Substitutions in a minibinder against a MarR family regulator

The starting design is a 79-residue minibinder modelled against a largely helical surface of a DNA-binding MarR family transcriptional regulator from Breznakia. All structures and outcomes here are computed, not measured, and real binding may differ.

Starting design: MSKKVKNQVILAGLDAFFSGTEKMRKKAVKKLAEISRDNGVSVSDILAFLESNVDDFSSPVINPRKEYEKIKKKLLKAA

Target: MDVTLIEKCERLSAETNELAFALMRPFYEEYGINYLKLSVLREISKSDSITLNMLANKLSKAAANLSVVITTMEEEGYVKRTRSVNDKRITFIQIDKKGKEISEKSYNYIAEVFDNVLSNGNELDVLVKALEDYRDKLLTAIEK

The two are predicted to dock like this:
Amino acid sequence: MDVTLIEKCERLSAETNELAFALMRPFYEEYGINYLKLSVLREISKSDSITLNMLANKLSKAAANLSVVITTMEEEGYVKRTRSVNDKRITFIQIDKKGKEISEKSYNYIAEVFDNVLSNGNELDVLVKALEDYRDKLLTAIEK
Amino acid sequence: MSKKVKNQVILAGLDAFFSGTEKMRKKAVKKLAEISRDNGVSVSDILAFLESNVDDFSSPVINPRKEYEKIKKKLLKAA
């Protein structure tokens, strides 16, 4: 095993995350939304039913701090709290109208930016497959 | 600080840490200075609270310690 390649993967992953964030800066400024709020919208869109505690765990945030963020996002119209019909002690966080609109705009912005950078979709298909395979290998190693 | 003030600092702090641009950072830091003024809480107490929560501002996309130092420099200057 060439451990210098493992170290290079770690460096490149960090660098590409920072570059992707930098590409989003004009979007954050234009719409007055930050990285965490957009991350909340993306996480709740992946799940039909998500509670505050589940979301806090997924985002690696203290639930108390995230609760403050969620309350503000509810006031802004991005999310809504919905009680479970079957158990009124359970409150879900769901995307609301403005959250859907800004999420769609963010995906359209990302698509536009990457149409200017990438030659064709095959580059991303290859990268995604390699990353999925690597993730699965890492998960297998952790589960031992 | 009161829980109400702590919540205000968390919100403005998140905007400052994840500002994306210098303009957004400046706006968020200005809000932190206003919180200090409006609630009679020292800038030092605000900064100590932000530092103690620095792990909660972490992400794959920013270095929270680097961002904290930028916020500290600007907030002390604005105070």
């Amino acid at each position: 095993m060439d451990v210098t390649l493992i170290e290079k993967c770690e460096r490149l992953s960090a660098e590409t995350n920072e570059l992707a964030f930098a590409l989003m800066r004009p979007f954050y400024e234009e719409y007055g939304i930050n990285y965490l709020k957009l991350s909340v919208l993306r996480e709740i869109s992946k799940s039909d039913s998500i509670t505050l505690n589940m979301l806090a765990n997924k985002l690696s945030k203290a639930a108390a701090n995230l609760s403050v963020v969620i309350t503000t996002m509810e006031e802004e119209g991005y999310v809504k709290r919905t009680r479970s019909v079957n158990d009124k002690r359970i409150t879900f966080i769901q995307i609301d109208k403005k959250g859907k609109e800004i999420s769609e705009k963010s995906y359209n912005y990302i698509a536009e930016v990457f149409d200017n950078v990438l030659s064709n979709g095959n580059e991303l298909d290859v990268l995604v497959k390699a990353l999925e395979d690597y993730r699965d290998k890492l998960l297998t190693a952790i589960e031992k | 600080m009161s829980k109400k003030v702590k919540n205000q600092v968390i919100l403005a702090g998140l905007d400052a840490f994840f500002s994306g641009t210098e303009k957004m950072r400046k706006k968020a830091v200005k809000k932190l200075a206003e919180i200090s003024r409006d609630n009679g809480v020292s800038v030092s107490d605000i900064l100590a609270f932000l530092e103690s929560n620095v792990d909660d501002f972490s992400s794959p996309v920013i270095n929270p310690r680097k961002e904290y130092e930028k916020i500290k420099k600007k907030l002390l200057k604005a105070a």

The binder's first helix lies across target Asn34, Tyr35, Leu36, Asn65, Val68 and Thr72. The following loop and second helix reach target Arg25, Tyr28 and Glu29. The third helix and the loop beyond it meet target Lys61, Ala62, Asn65, Phe21 and Tyr35. Each variant changes the running best binder, initially the starting design, and is compared with it.

What happens with p.Met24Ile and p.Asp56Ile together? Binder Met24, in the second helix, rests on target Tyr28 and Glu29. Binder Asp56, in the third, hydrogen-bonds to target Lys61, Ala62 and Asn65.

Prediction: The pair is predicted to impair binding. Ile24 loses target Tyr28, while Ile56 touches target Leu36 but gives up the aspartate's hydrogen bonds. Either loss could be responsible.

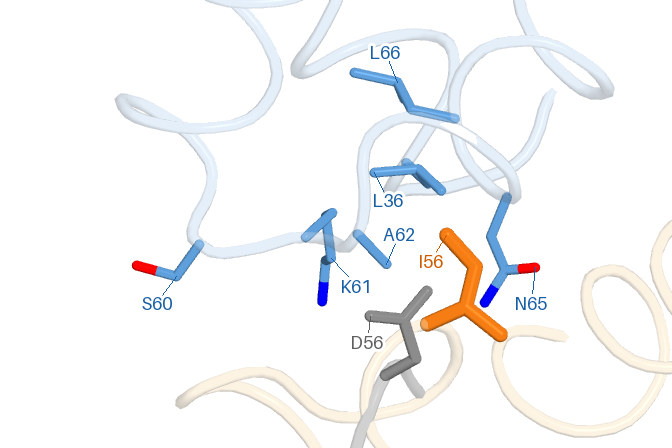
Binder p.Asp56Ile, with the old side chain gray, the new one orange and target residues, including Leu36, Lys61 and Asn65, blue. Throughout, dashed lines are the polar contacts of just the one model drawn; the text follows the consensus of the predictions, so the two can differ.

How does p.Val61Pro fare? This binder loop valine lies against target Phe21 and Tyr35.

Prediction: Computed affinity decreases. Proline keeps target Phe21 and reaches target Asn17 and Glu18, but leaves the tyrosine, suggesting that contact with both rings is worth more.

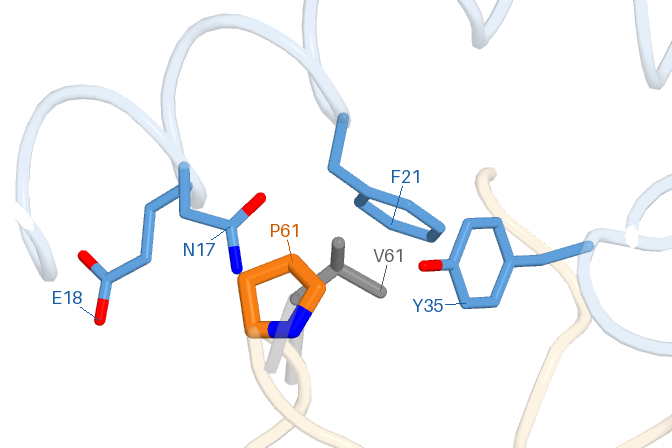
Binder p.Val61Pro with target Asn17, Glu18, Phe21 and Tyr35.

What does p.Gly20Ala do? Binder Gly20, in the loop after the first helix, makes a backbone hydrogen bond to target Arg25.

Prediction: Modelled affinity is about the same, and the variant is not kept. Alanine preserves the bond and nestles against target Phe21, Arg25 and Tyr28. The contacts do not explain why this brings no gain.

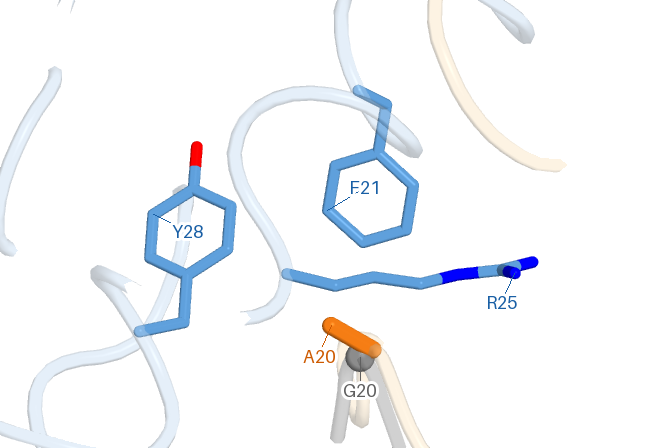
Binder p.Gly20Ala beside target Phe21, Arg25 and Tyr28.

What about p.Val9Ile with p.Gly20Pro? Binder Val9, in the first helix, has no lasting target contact, while Gly20 bonds to target Arg25.

Prediction: Predicted affinity decreases sharply. Ile9 stays out of contact. Pro20 meets target Tyr28 and Glu29 without the arginine bond, and binder Asp15 loses its bond to target Asn34. Proline's rigid backbone may distort the loop, though its effect is not isolated.

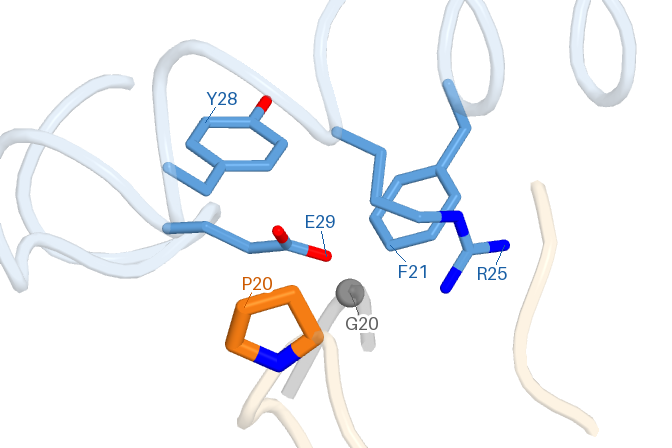
Binder p.Gly20Pro with target Arg25, Tyr28 and Glu29.

How does the design respond to p.Asn7Tyr? Binder Asn7, in the first helix, leans on target Val68.

Prediction: Tyrosine is predicted to impair binding severely. The binder can no longer be placed reliably, so its contacts are unknown. The ring may be too bulky here.

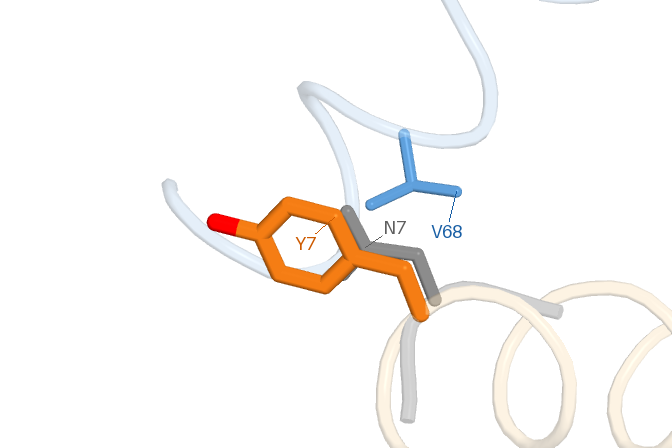
Binder p.Asn7Tyr with target Val68.

What follows from p.Thr21Trp plus p.Asp56Ser? Binder loop residue Thr21 only grazes target Arg25 and Glu29, whereas Asp56 bonds to target Lys61, Ala62 and Asn65.

Prediction: There is a large decrease in predicted affinity, and no dependable arrangement of the complex emerges. Crowding by tryptophan and removal of the aspartate are both plausible causes.

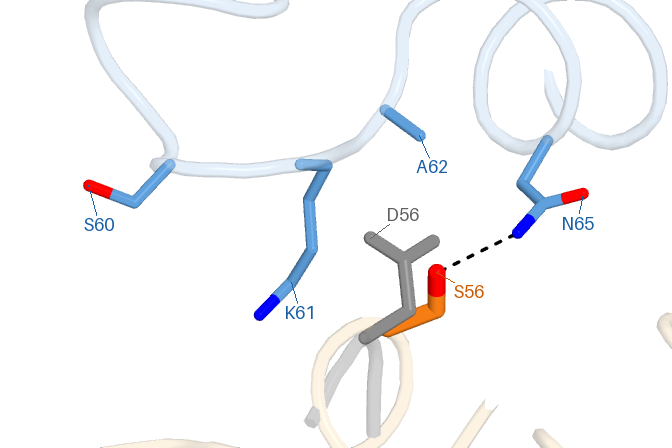
Binder p.Asp56Ser with target Lys61, Ala62 and Asn65.

What is the effect of p.Phe18Val? Binder Phe18, in the first helix, sits against target Tyr35 and Leu36.

Prediction: Expected affinity decreases greatly. Valine touches target Asn34 and Tyr35 but misses the leucine, and binder Gly20 and Met24 lose their contacts. The large ring probably helps seat the neighboring loop and helix.

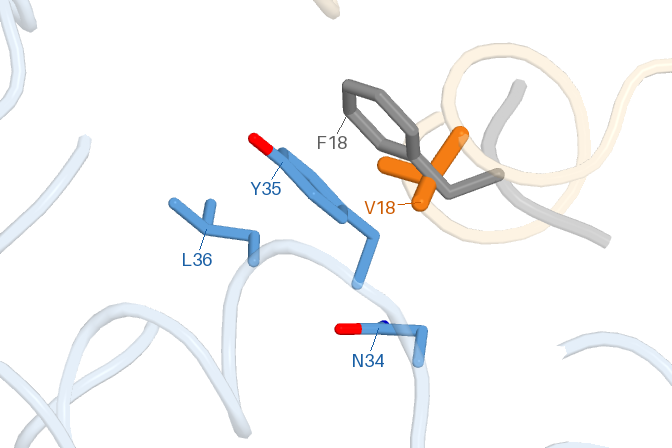
Binder p.Phe18Val beside target Asn34, Tyr35 and Leu36.

How do p.Asn7Glu and p.Met24His act together? Binder Asn7 contacts target Val68, and binder Met24 spans target Tyr28 and Glu29.

Prediction: This variant is predicted to impair binding. Glu7 retains target Val68, but His24 reaches only target Glu29. Losing the tyrosine contact may matter, although the two substitutions cannot be separated.

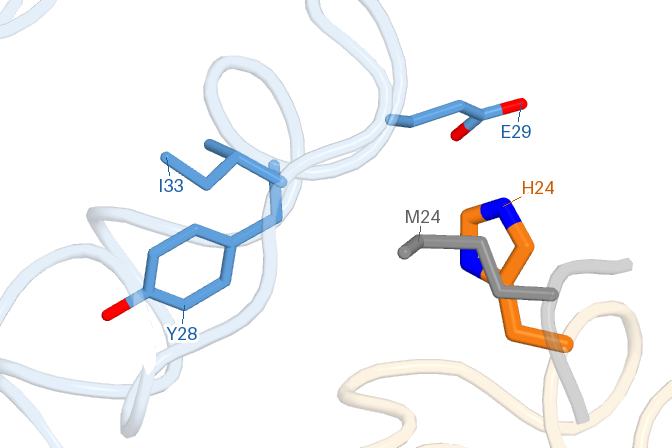
Binder p.Met24His with target Tyr28, Glu29 and Ile33.

What comes of p.Thr21Asn? The binder's threonine just brushes target Arg25 and Glu29.

Prediction: Modelled affinity decreases, even though asparagine gains a hydrogen bond to target Glu29. The contacts give no clear reason, but an exposed hydrogen bond often adds little because water competes for both partners.

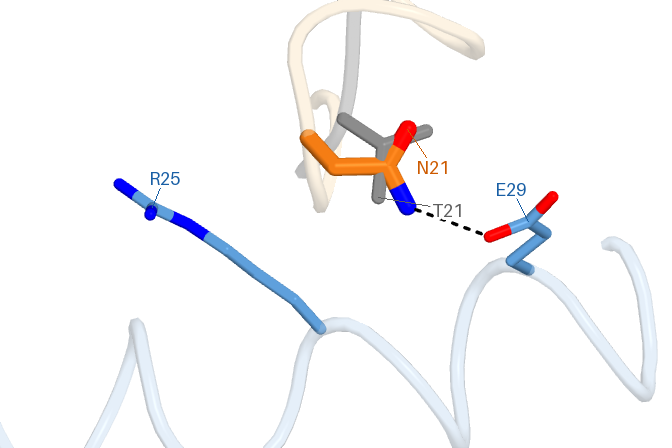
Binder p.Thr21Asn near target Arg25 and Glu29.

How does p.Asp56Tyr compare? Binder Asp56 bonds through its backbone to target Lys61, and also bonds to target Asn65 and the backbone of target Ala62.

Prediction: A steep decrease in affinity is expected. Tyrosine keeps the lysine bond and finds the backbone of target Asn65, but loses target Ala62, while binder Asn53 loses its bond to target Asn65. A compact carboxylate seems to suit this polar network better.

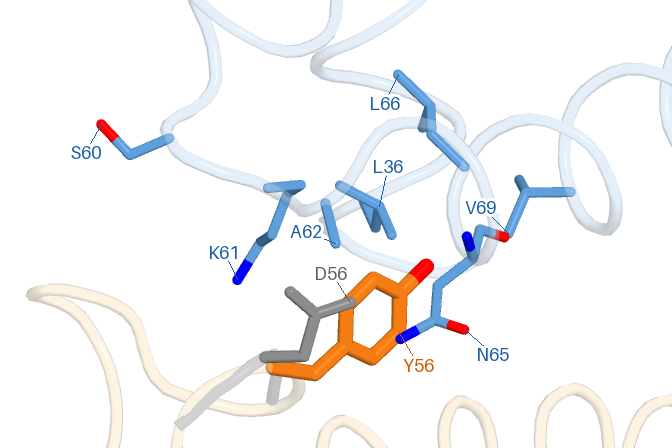
Binder p.Asp56Tyr among target Leu36, Lys61, Ala62 and Asn65.

What if p.Thr21Arg accompanies p.Met24Asn? Binder Thr21 skims target Arg25 and Glu29, and binder Met24 rests on target Tyr28 and Glu29.

Prediction: Together they are predicted to impair binding greatly. Arg21 forms a salt bridge with target Glu29 but presses against the positive target Arg25. Asn24 bonds to target Glu29 without methionine's packing. Repulsion and lost packing may outweigh the new polar contacts.

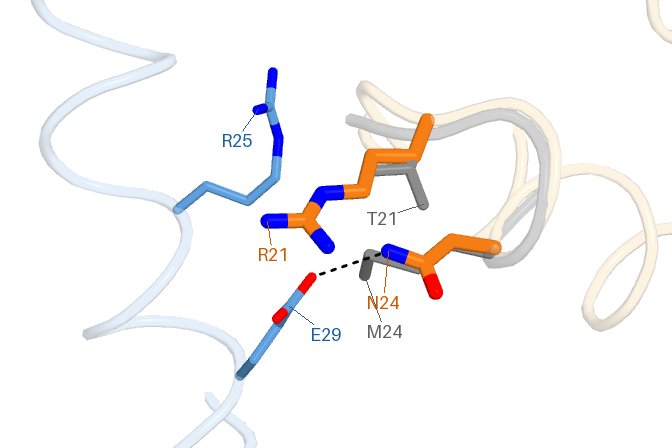
Binder p.Thr21Arg and p.Met24Asn near target Arg25 and Glu29, with the old binder overlaid on the new pose.

What do p.Ser59Gly and p.Pro60Leu do as a pair? In the binder loop after the third helix, Ser59 lies on target Tyr35, and Pro60 lightly touches target Asn17 and Tyr35.

Prediction: Computed affinity decreases substantially. Gly59 only grazes target Lys61, Leu60 only brushes target Asn17, and neither meets the tyrosine. Adding glycine while removing proline may also loosen the loop.

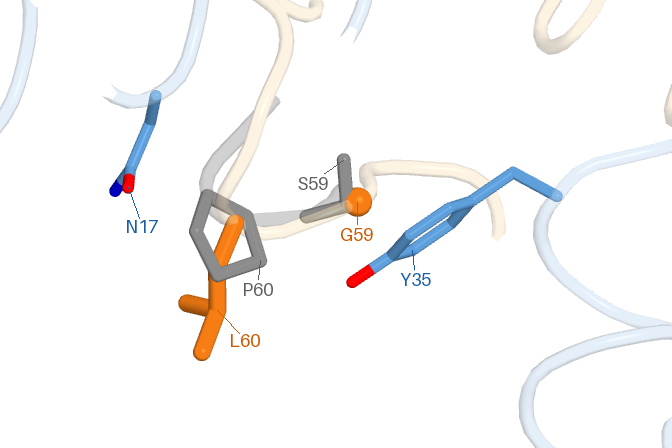
Binder p.Ser59Gly and p.Pro60Leu with target Asn17 and Tyr35.

What happens with p.Leu14Ser? Binder Leu14, in the first helix, presses against target Leu36.

Prediction: Predicted affinity increases, and this variant becomes the running best. Serine makes only faint contact with target Asn34, Leu36 and Val69. However, binder Phe18 gains contact with target Asn34 and a backbone-to-backbone hydrogen bond with target Tyr35, and binder Ile10 reaches target Val68. The smaller side chain may let the helix settle closer.

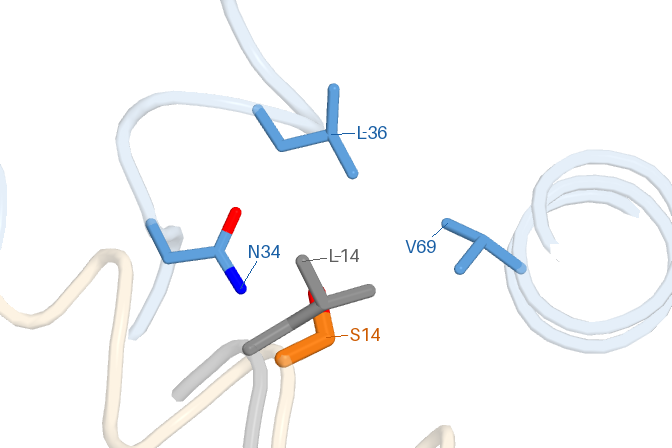
Binder p.Leu14Ser with target Asn34, Leu36 and Val69.

With Ser14 carried forward, what does p.Asn7Asp do? Binder Asn7 still rests on target Val68.

Prediction: Expected affinity is essentially unchanged, so the running best keeps asparagine. Aspartate makes the same contact, suggesting that size matters more than charge here.

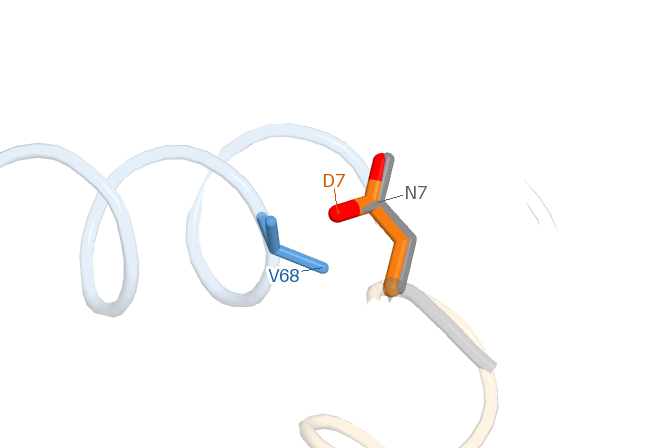
Binder p.Asn7Asp beside target Val68.

How does p.Phe18Leu fare? Binder Phe18 now contacts target Asn34, Tyr35 and Leu36 and shares a backbone bond with the tyrosine.

Prediction: Leucine is predicted to impair binding severely. It keeps target Asn34 and Leu36 but loses both packing and bond with target Tyr35, which binder Val61 also leaves. As with valine, hydrophobicity alone seems unable to replace the ring.

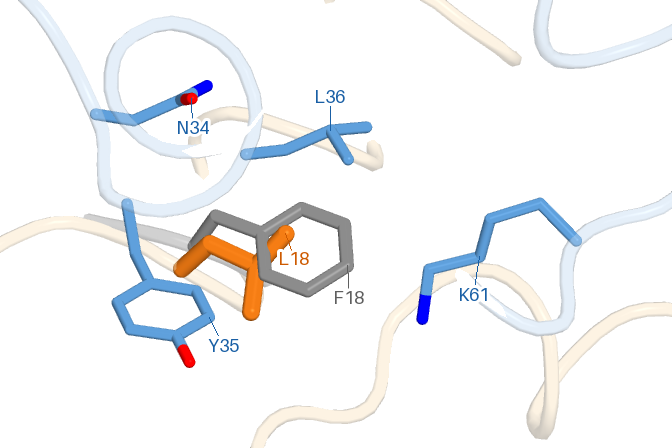
Binder p.Phe18Leu with target Asn34, Tyr35 and Leu36.

What results from p.Asn53Gln with p.Val61Pro? Binder Asn53, in the third helix, hydrogen-bonds to target Asn65, and binder Val61 now touches target Asn17, Phe21 and Tyr35.

Prediction: Modelled affinity decreases. Gln53 preserves the bond, while Pro61 again trades target Tyr35 for target Glu18. The earlier result for proline alone makes it the likelier cause.

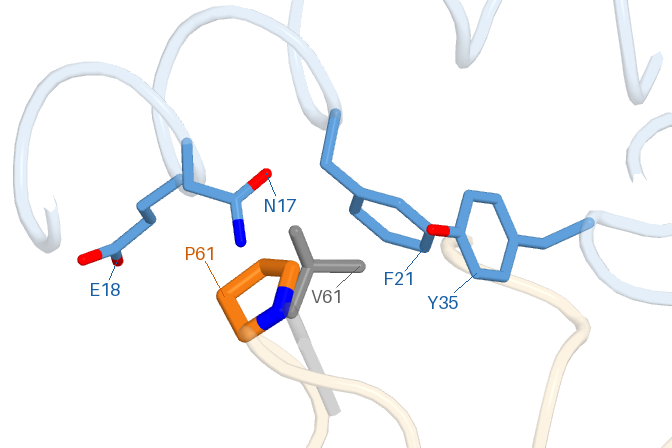
Binder p.Val61Pro near target Asn17, Glu18, Phe21 and Tyr35.

What about p.Gly20Ala with p.Asn53Gln? Binder Gly20 bonds through its backbone to target Arg25, and binder Asn53 bonds to target Asn65.

Prediction: The pair is predicted to improve binding and joins the running best. Both bonds persist, and Ala20 adds packing against target Phe21, Arg25 and Tyr28, though some contacts elsewhere lapse, including that of binder Ile62 with target Phe21. The added packing may help, but alanine alone was neutral in the starting design and glutamine is untested alone, so neither earns sole credit.

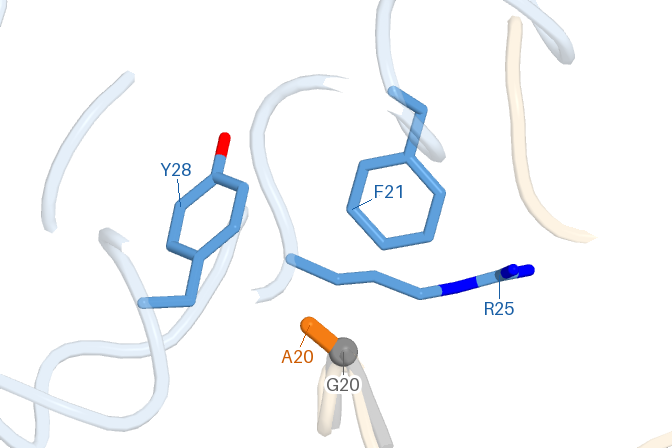
Binder p.Gly20Ala with target Phe21, Arg25 and Tyr28.

The best design overall carries p.Leu14Ser, p.Gly20Ala and p.Asn53Gln, and its predicted affinity exceeds that of the start.

Final design: MSKKVKNQVILAGSDAFFSATEKMRKKAVKKLAEISRDNGVSVSDILAFLESQVDDFSSPVINPRKEYEKIKKKLLKAA

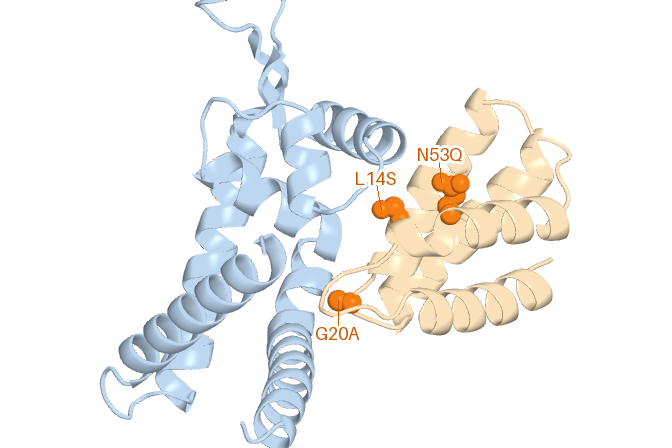
The whole final complex, with the target pale blue, the binder pale orange and side chains that differ from the start as orange spheres.

The predictions favor an aromatic Phe18 in the binder against target Asn34, Tyr35 and Leu36, and a compact Asp56 bonding to target Lys61, Ala62 and Asn65. They prefer serine to leucine at binder position 14 and an asparagine-sized residue at 7. Binder Ala20 and Gln53 are favored together alongside Ser14. Binder Val61 appears to suit the rings of target Phe21 and Tyr35. Evidence for keeping the binder's flexible Met24 on target Tyr28, and its Ser59 and Pro60, comes only from paired substitutions. Binder Ile10, Leu11, Asp15, Lys23, Ser58 and Ile62 also contact the target but are untested.

Within the binder, the predictions argue against valine or leucine at 18, tyrosine at 7 or 56, proline at 61 and probably 20, and replacing Thr21. They favor preserving close packing, especially around target Tyr35, over adding polar contacts to target Glu29.